How does a protein take hold of a surface that is already comfortable in water? That was the problem posed by this site on a bacterial RidA family protein. A helical stretch rich in acidic side chains lay beside a short loop bearing a lysine, and any binder covering such groups had to make up for the water it displaced.

The target sequence was: MKKVIAAPKAPAPKGAYSQGVVAAAPQLYVSAQGPIDPETGAVVGETFAGQLERALLNVQAVVEAAGATLADVVKVTVFLADWSYFPEMDEIYGRFFPQPYPARTPVKMDIPMGLVMVDAVVALP

The binder was a nanobody, which began as: QVQLQESGGGLVQPGGSLRLSCAASGTILSRHSNGWYRQAPGKERELVASILRQGGLYYAESVEGRFTISRDNVKNTLYLQMNSLKPEDTAMYYCRDYGTESWGQGTQVTVSS

All the structures and binding effects described here were computed by a predictive model, and none was measured at the bench. The starting nanobody had no reliable placement on the target. Each round tested substitutions on the working design, meaning the best one so far.

Round one tried Y58G in the binder's CDR2 loop, and it was predicted to stabilize the complex. The nanobody now settled on the target, yet G58 made no lasting contact, so contacts did not explain the gain. Perhaps the tyrosine had been in the way, or glycine let the loop bend differently. This became the working design.

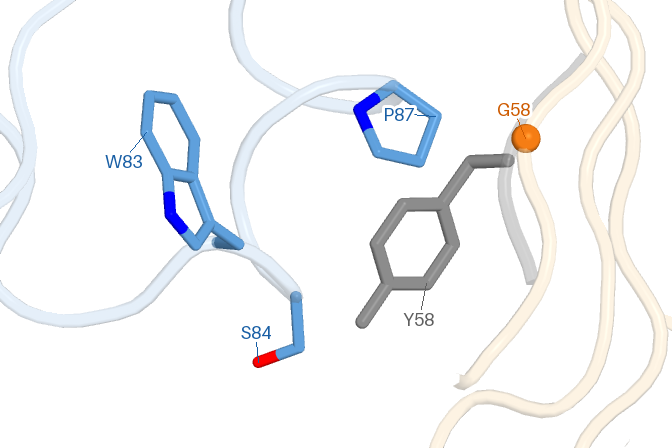
Y58G is shown with target W83, S84 and P87, with the old side chain gray, the new residue orange and the target's residues blue. These views use one predicted model apiece and draw its polar contacts as dashes; the text goes by what most predictions agree on, which may be fewer bonds.

Round two, G55L+Y98F+G99E, was predicted to destabilize the complex severely. In CDR3, Y98 had rested against target P87, E88 and E91, and G99 had grazed target E91 and R95. In CDR2, G55 had brushed target K14. The variant could not be placed reliably. A new glutamate near target E91 may have been repelled, although the added leucine or lost hydroxyl could also have mattered.

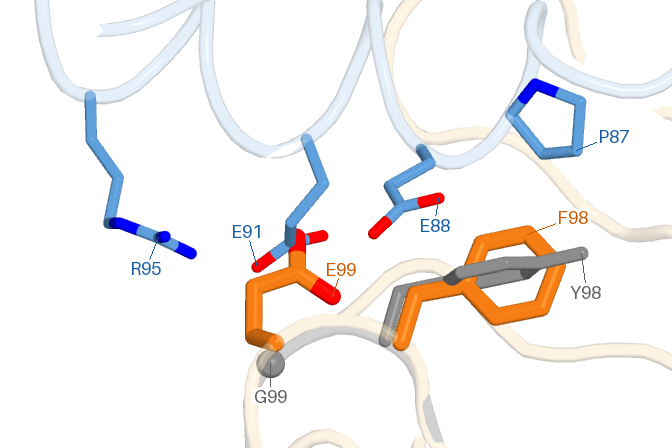
Y98F+G99E is overlaid on the earlier pose, with target P87, E88, E91 and R95.

Next came S33A+R96G, for which the prediction was a large destabilization. S33 in CDR1 had hydrogen-bonded to target E91 through both backbone and side chain, while R96 in CDR3 had formed a salt bridge with target E88. No clear binding mode survived, plausibly because both acids lost their side-chain partners at once.

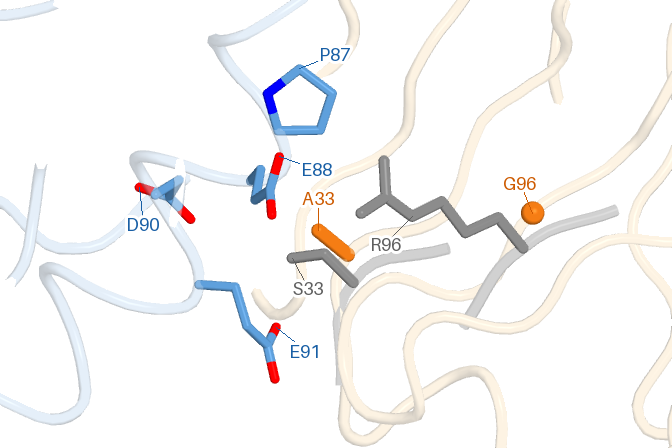
S33A+R96G appears with target P87, E88, D90 and E91.

In round four, L52E+G99Y was predicted to destabilize the complex greatly. L52 in CDR2 had lain against target F86, P87 and D90, and without it the placement was uncertain. Glutamate there would bring negative charge toward nonpolar rings and another acid, while tyrosine at binder position 99 might have crowded target E91 and R95.

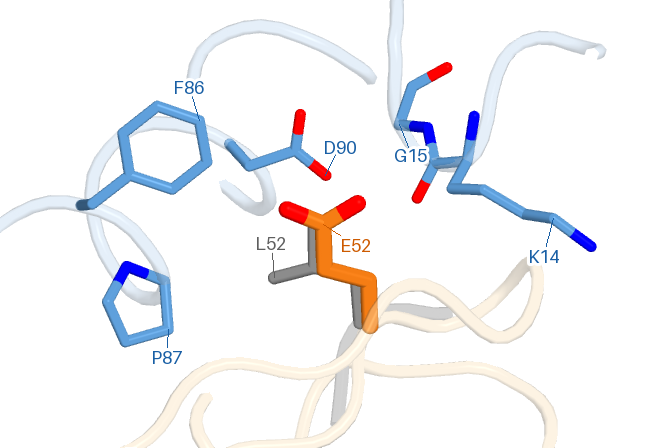
L52E is superimposed on the earlier pose, near target F86, P87 and D90.

Round five brought S33N+G55E+G99A, which was predicted to stabilize the complex. Binder N33 kept the backbone hydrogen bond to target E91 and packed against that residue, trading serine's side-chain bond for bonds to target D90 and the backbone of P87. Binder A99 nestled against E91, which glycine had only skimmed, and E55 still just brushed target K14. The amide's longer reach and the added methyl probably improved the fit, though neither was tested alone. All three substitutions were carried forward.

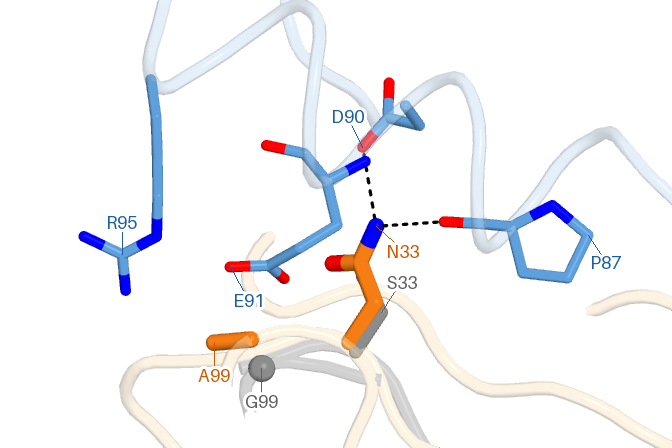
S33N+G99A is shown with target P87, D90, E91 and R95.

With H32I+N33Y+Q54W in round six, the model predicted strong destabilization. Binder H32 had scarcely met target E91, but Q54 had lain along target K14 and G15 and hydrogen-bonded to the G15 backbone. The variant found no dependable position. Large aromatic rings probably could not reproduce the bonds made by the amides of N33 and Q54.

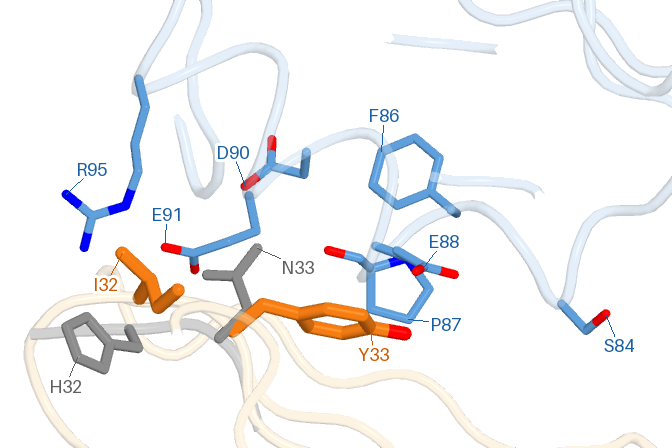
H32I+N33Y is laid onto the earlier pose, with target residues including P87, D90 and E91.

Round seven tested Y98L alone, and it was predicted to destabilize the complex sharply. The binder's tyrosine had spanned target P87, E88 and E91, whereas leucine reached only P87. This suggested that a greasy side chain was not enough. A broad, flat ring can cover both a proline and the carbon stems of nearby glutamates.

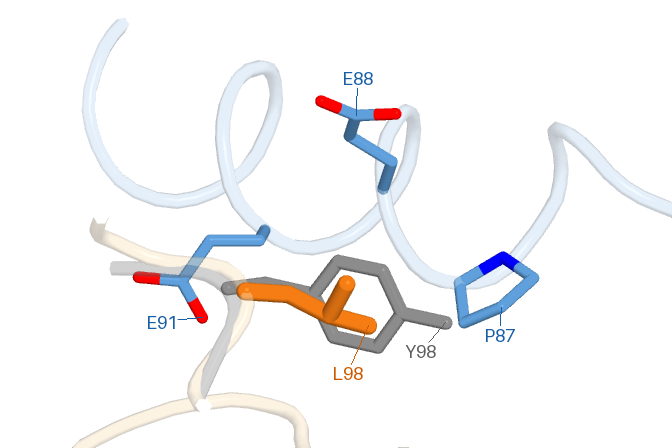
Y98L is drawn beside target P87, E88 and E91.

For round eight, L52S+Q54D+E55G, a large destabilization was predicted, and no trustworthy arrangement emerged. Serine offered little to replace leucine's packing on target P87 and D90. Aspartate, shorter than glutamine and lacking its side-chain hydrogen-bond donor, may have been unable to hold the backbone of target G15. Glycine at binder position 55 had been accommodated before, making it a weaker suspect.

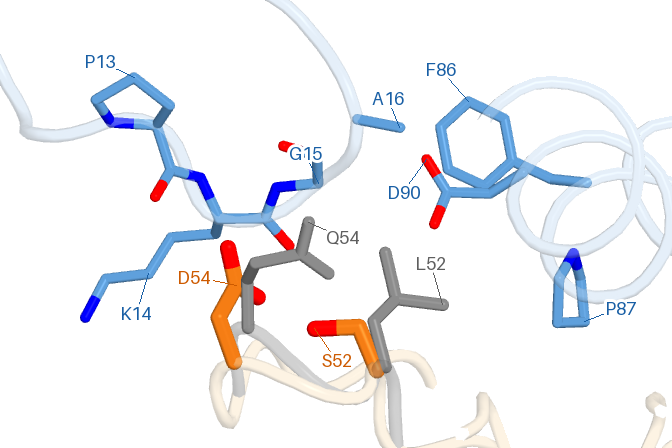
L52S+Q54D is overlaid on the earlier pose, near target K14, G15, P87 and D90.

Round nine made the single reversion N33S, which was predicted to destabilize the complex heavily. Asparagine's bonds to target P87, D90 and E91 gave way to an unresolved binding mode, suggesting that its reach mattered here. Yet serine had supported a defined complex when the binder carried G55 and G99. Its effect apparently depended on the surrounding sequence, in a way the contacts did not explain.

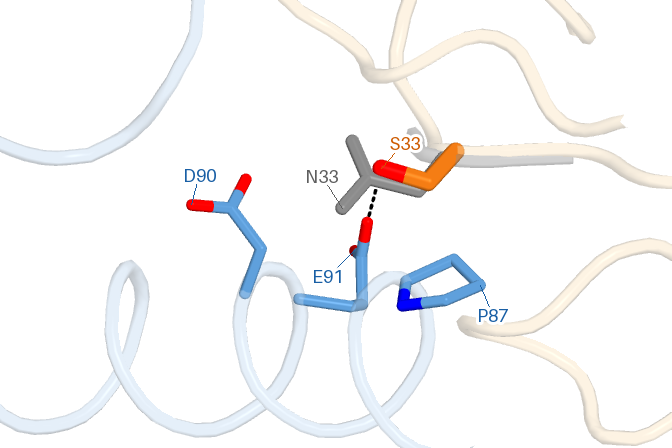
N33S appears beside target P87, D90 and E91.

The tenth round combined E55L+R96N and was predicted to destabilize the complex severely. Binder E55 had only grazed target K14, whereas R96 had paired with target E88, and the variant had no convincing placement. Losing the salt bridge seemed the likelier cause, since asparagine is short and neutral, but the leucine could not be ruled out.

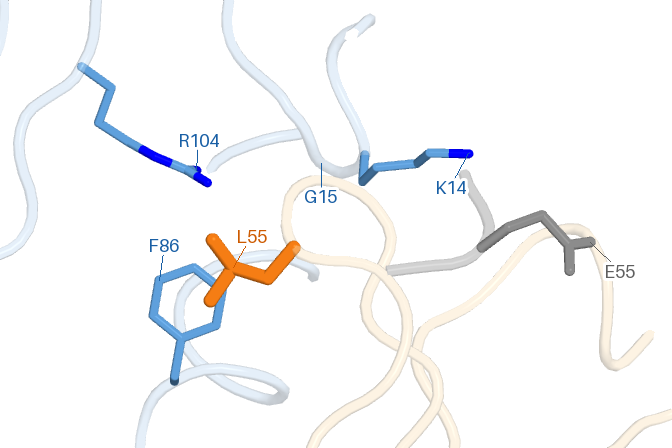
E55L is superimposed on the earlier pose, with target K14, G15, F86 and R104.

Round eleven tried S50T+Y98R+A99S, and the predicted destabilization was large. Binder S50 had sat against target P87, A99 against E91, and Y98 across both and E88. None of this could be located reliably afterward. Arginine might look attractive beside two glutamates, but any attraction apparently failed to offset the lost ring and the changes to two small packing residues.

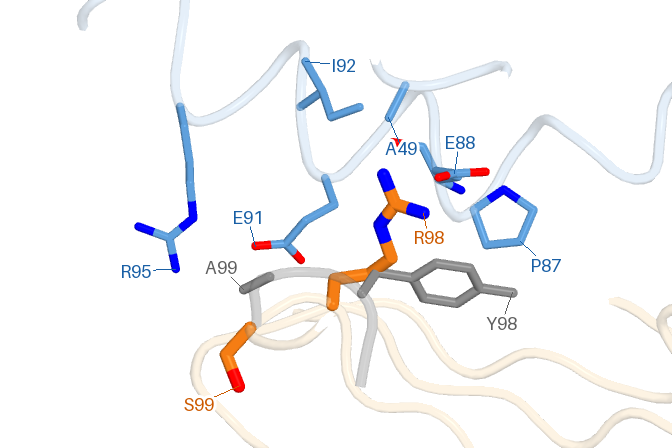
Y98R+A99S is laid onto the earlier pose, near target P87, E88, E91 and R95.

In round twelve, G56P+A99G was predicted to destabilize the complex greatly, leaving the nanobody's position in doubt. Binder G56 had made a backbone-to-backbone hydrogen bond with target K14. Proline restricts the backbone and has no amide hydrogen, so it could have disrupted that pairing. Meanwhile, A99G removed the methyl that had met target E91.

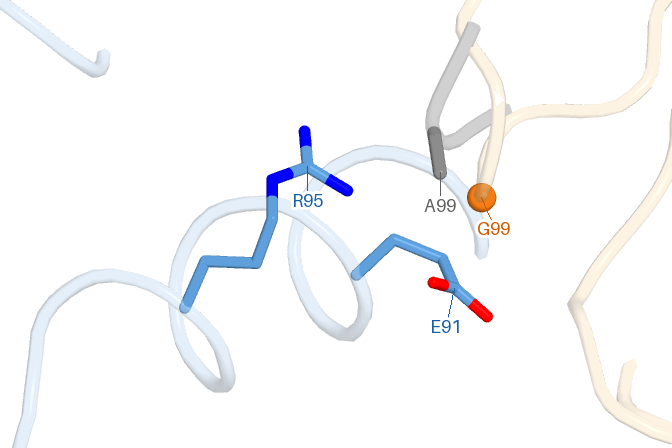
A99G is shown with target E91 and R95.

Round thirteen paired L52T+Y98R, and the model predicted a strongly destabilized complex. Both original side chains had leaned on target P87, with leucine also reaching D90 and tyrosine E88 and E91. The variant had no settled orientation, perhaps because its more polar residues made a poorer cover for the proline ring.

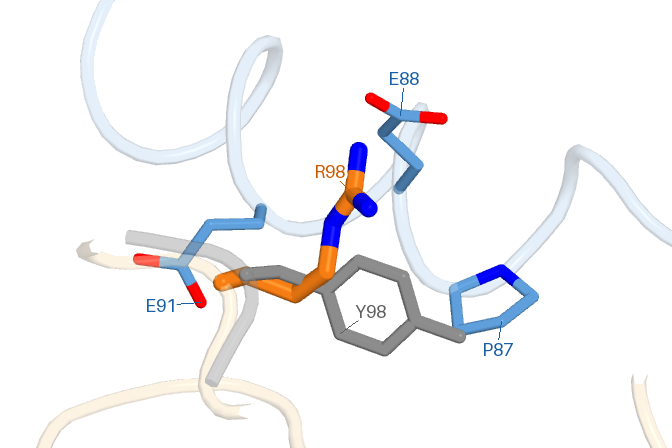
Y98R is overlaid on the earlier pose, beside target P87, E88 and E91.

Round fourteen introduced R31S+E55G, which was predicted to stabilize the complex. Binder position 31 made no persistent contact before or after, and position 55 continued merely to brush target K14. The contacts therefore offered no explanation, although a change in loop flexibility was possible. Both substitutions entered the working design.

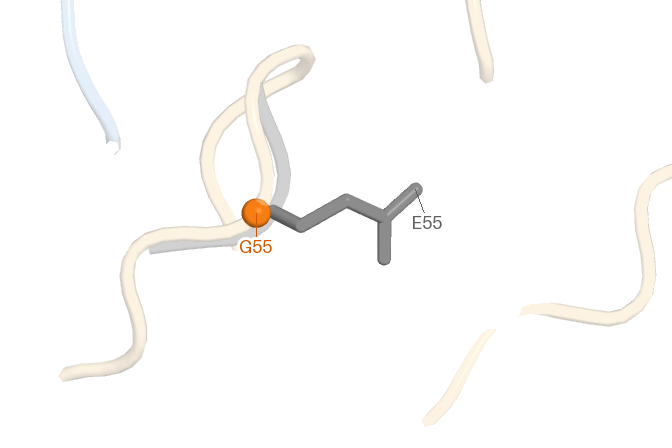
E55G is shown with no target residue near enough to be drawn.

Y98S, alone in round fifteen, was predicted to destabilize the complex sharply. The packing across target P87, E88 and E91 was replaced by no definite arrangement at all. Serine retained a hydroxyl but had neither the ring nor its reach, which, like the leucine result, pointed to tyrosine's size and shape.

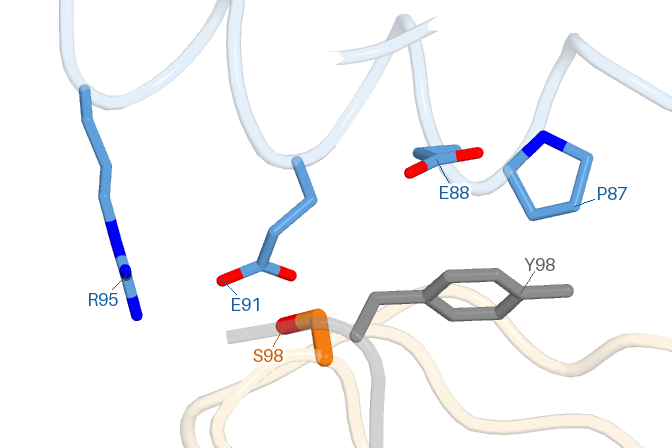
Y98S is superimposed on the earlier pose, with target P87, E88, E91 and R95.

For L52F+R96L+Y98H in round sixteen, the prediction was severe destabilization, with no reliable placement. Leucine could not keep arginine's salt bridge to target E88. Phenylalanine may have been too bulky against target P87 and D90, and histidine too small to cover tyrosine's patch, but these effects could not be separated.

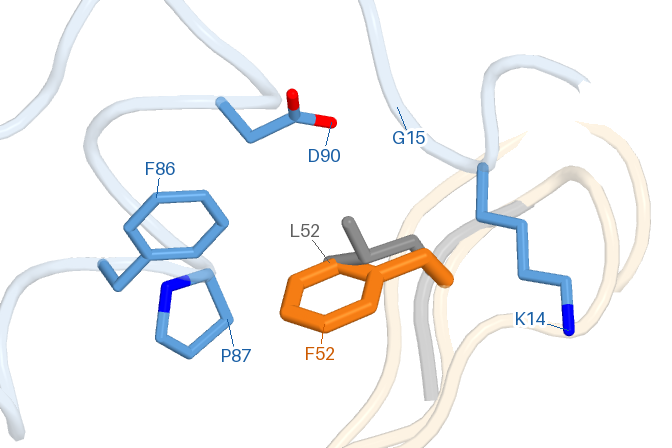
L52F is laid onto the earlier pose, near target F86, P87 and D90.

Round seventeen, N33F+L52K+G56L, was predicted to destabilize the complex greatly, and its binding mode was unresolved. Phenylalanine lacked the amide that had bonded to target P87 and D90, and lysine put a charge where leucine had packed on those residues. A side chain at binder position 56 may also have disturbed the backbone bond to target K14.

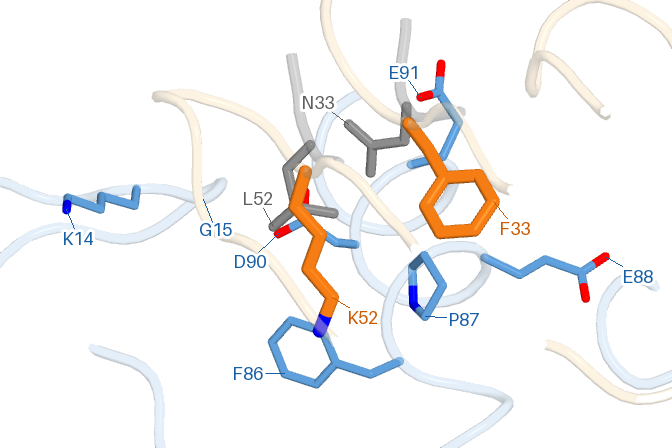
N33F+L52K is overlaid on the earlier pose, with target residues including P87, D90 and E91.

The best design overall was the one from round fourteen. It carried R31S+S33N+Y58G+G99A, with position 55 back at its original glycine. Together these were predicted to stabilize the complex greatly relative to the start, though confidence in the modelled interface was only moderate.

Its sequence was: QVQLQESGGGLVQPGGSLRLSCAASGTILSSHNNGWYRQAPGKERELVASILRQGGLGYAESVEGRFTISRDNVKNTLYLQMNSLKPEDTAMYYCRDYATESWGQGTQVTVSS

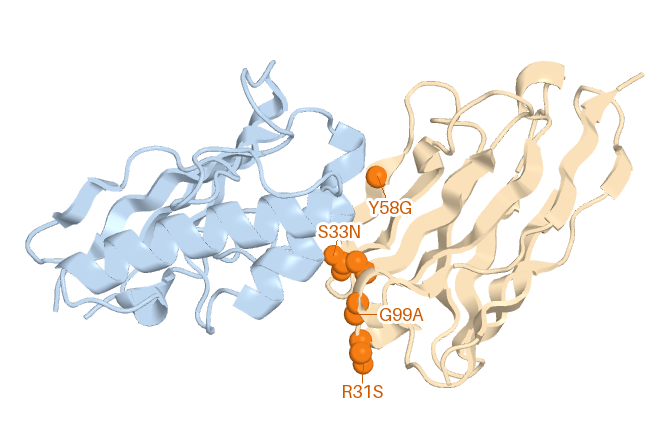
The whole final complex is shown with the target pale blue, the binder pale orange and the side chains that differ from the start as orange spheres.

So what did this target want? Along its helical stretch, the predictions favored a binder that covered P87 while supplying partners for the surrounding acids. The clearest evidence, from single substitutions, supported a tyrosine at binder position 98, spread over target P87, E88 and E91, and an asparagine at 33, hydrogen-bonding to P87, D90 and E91. Combined substitutions suggested arginine at 96 to pair with target E88, leucine at 52 against P87 and D90, and a small alanine at 99 against E91. Binder S50 and framework L47 completed the packing around the proline.

At the target's K14 and G15 loop, the favored binder offered a glutamine at 54 and a glycine at 56, both bonding to backbone. Binder R53 also hydrogen-bonded to target Y101, though it was never varied. Glycine was preferred to tyrosine at binder position 58, a reminder that a residue can matter without a steady contact of its own.

The predictions argued against trading away the binder's Y98 ring or shortening N33. More tentatively, they disfavored removing the charge of R96, making position 52 polar, charged or aromatic, and putting large side chains at 33, 56 or 99. Even on this acidic surface, no variant that added a positive side chain came out ahead, and the favored design combined close packing and well-placed hydrogen bonds with the salt bridge to target E88.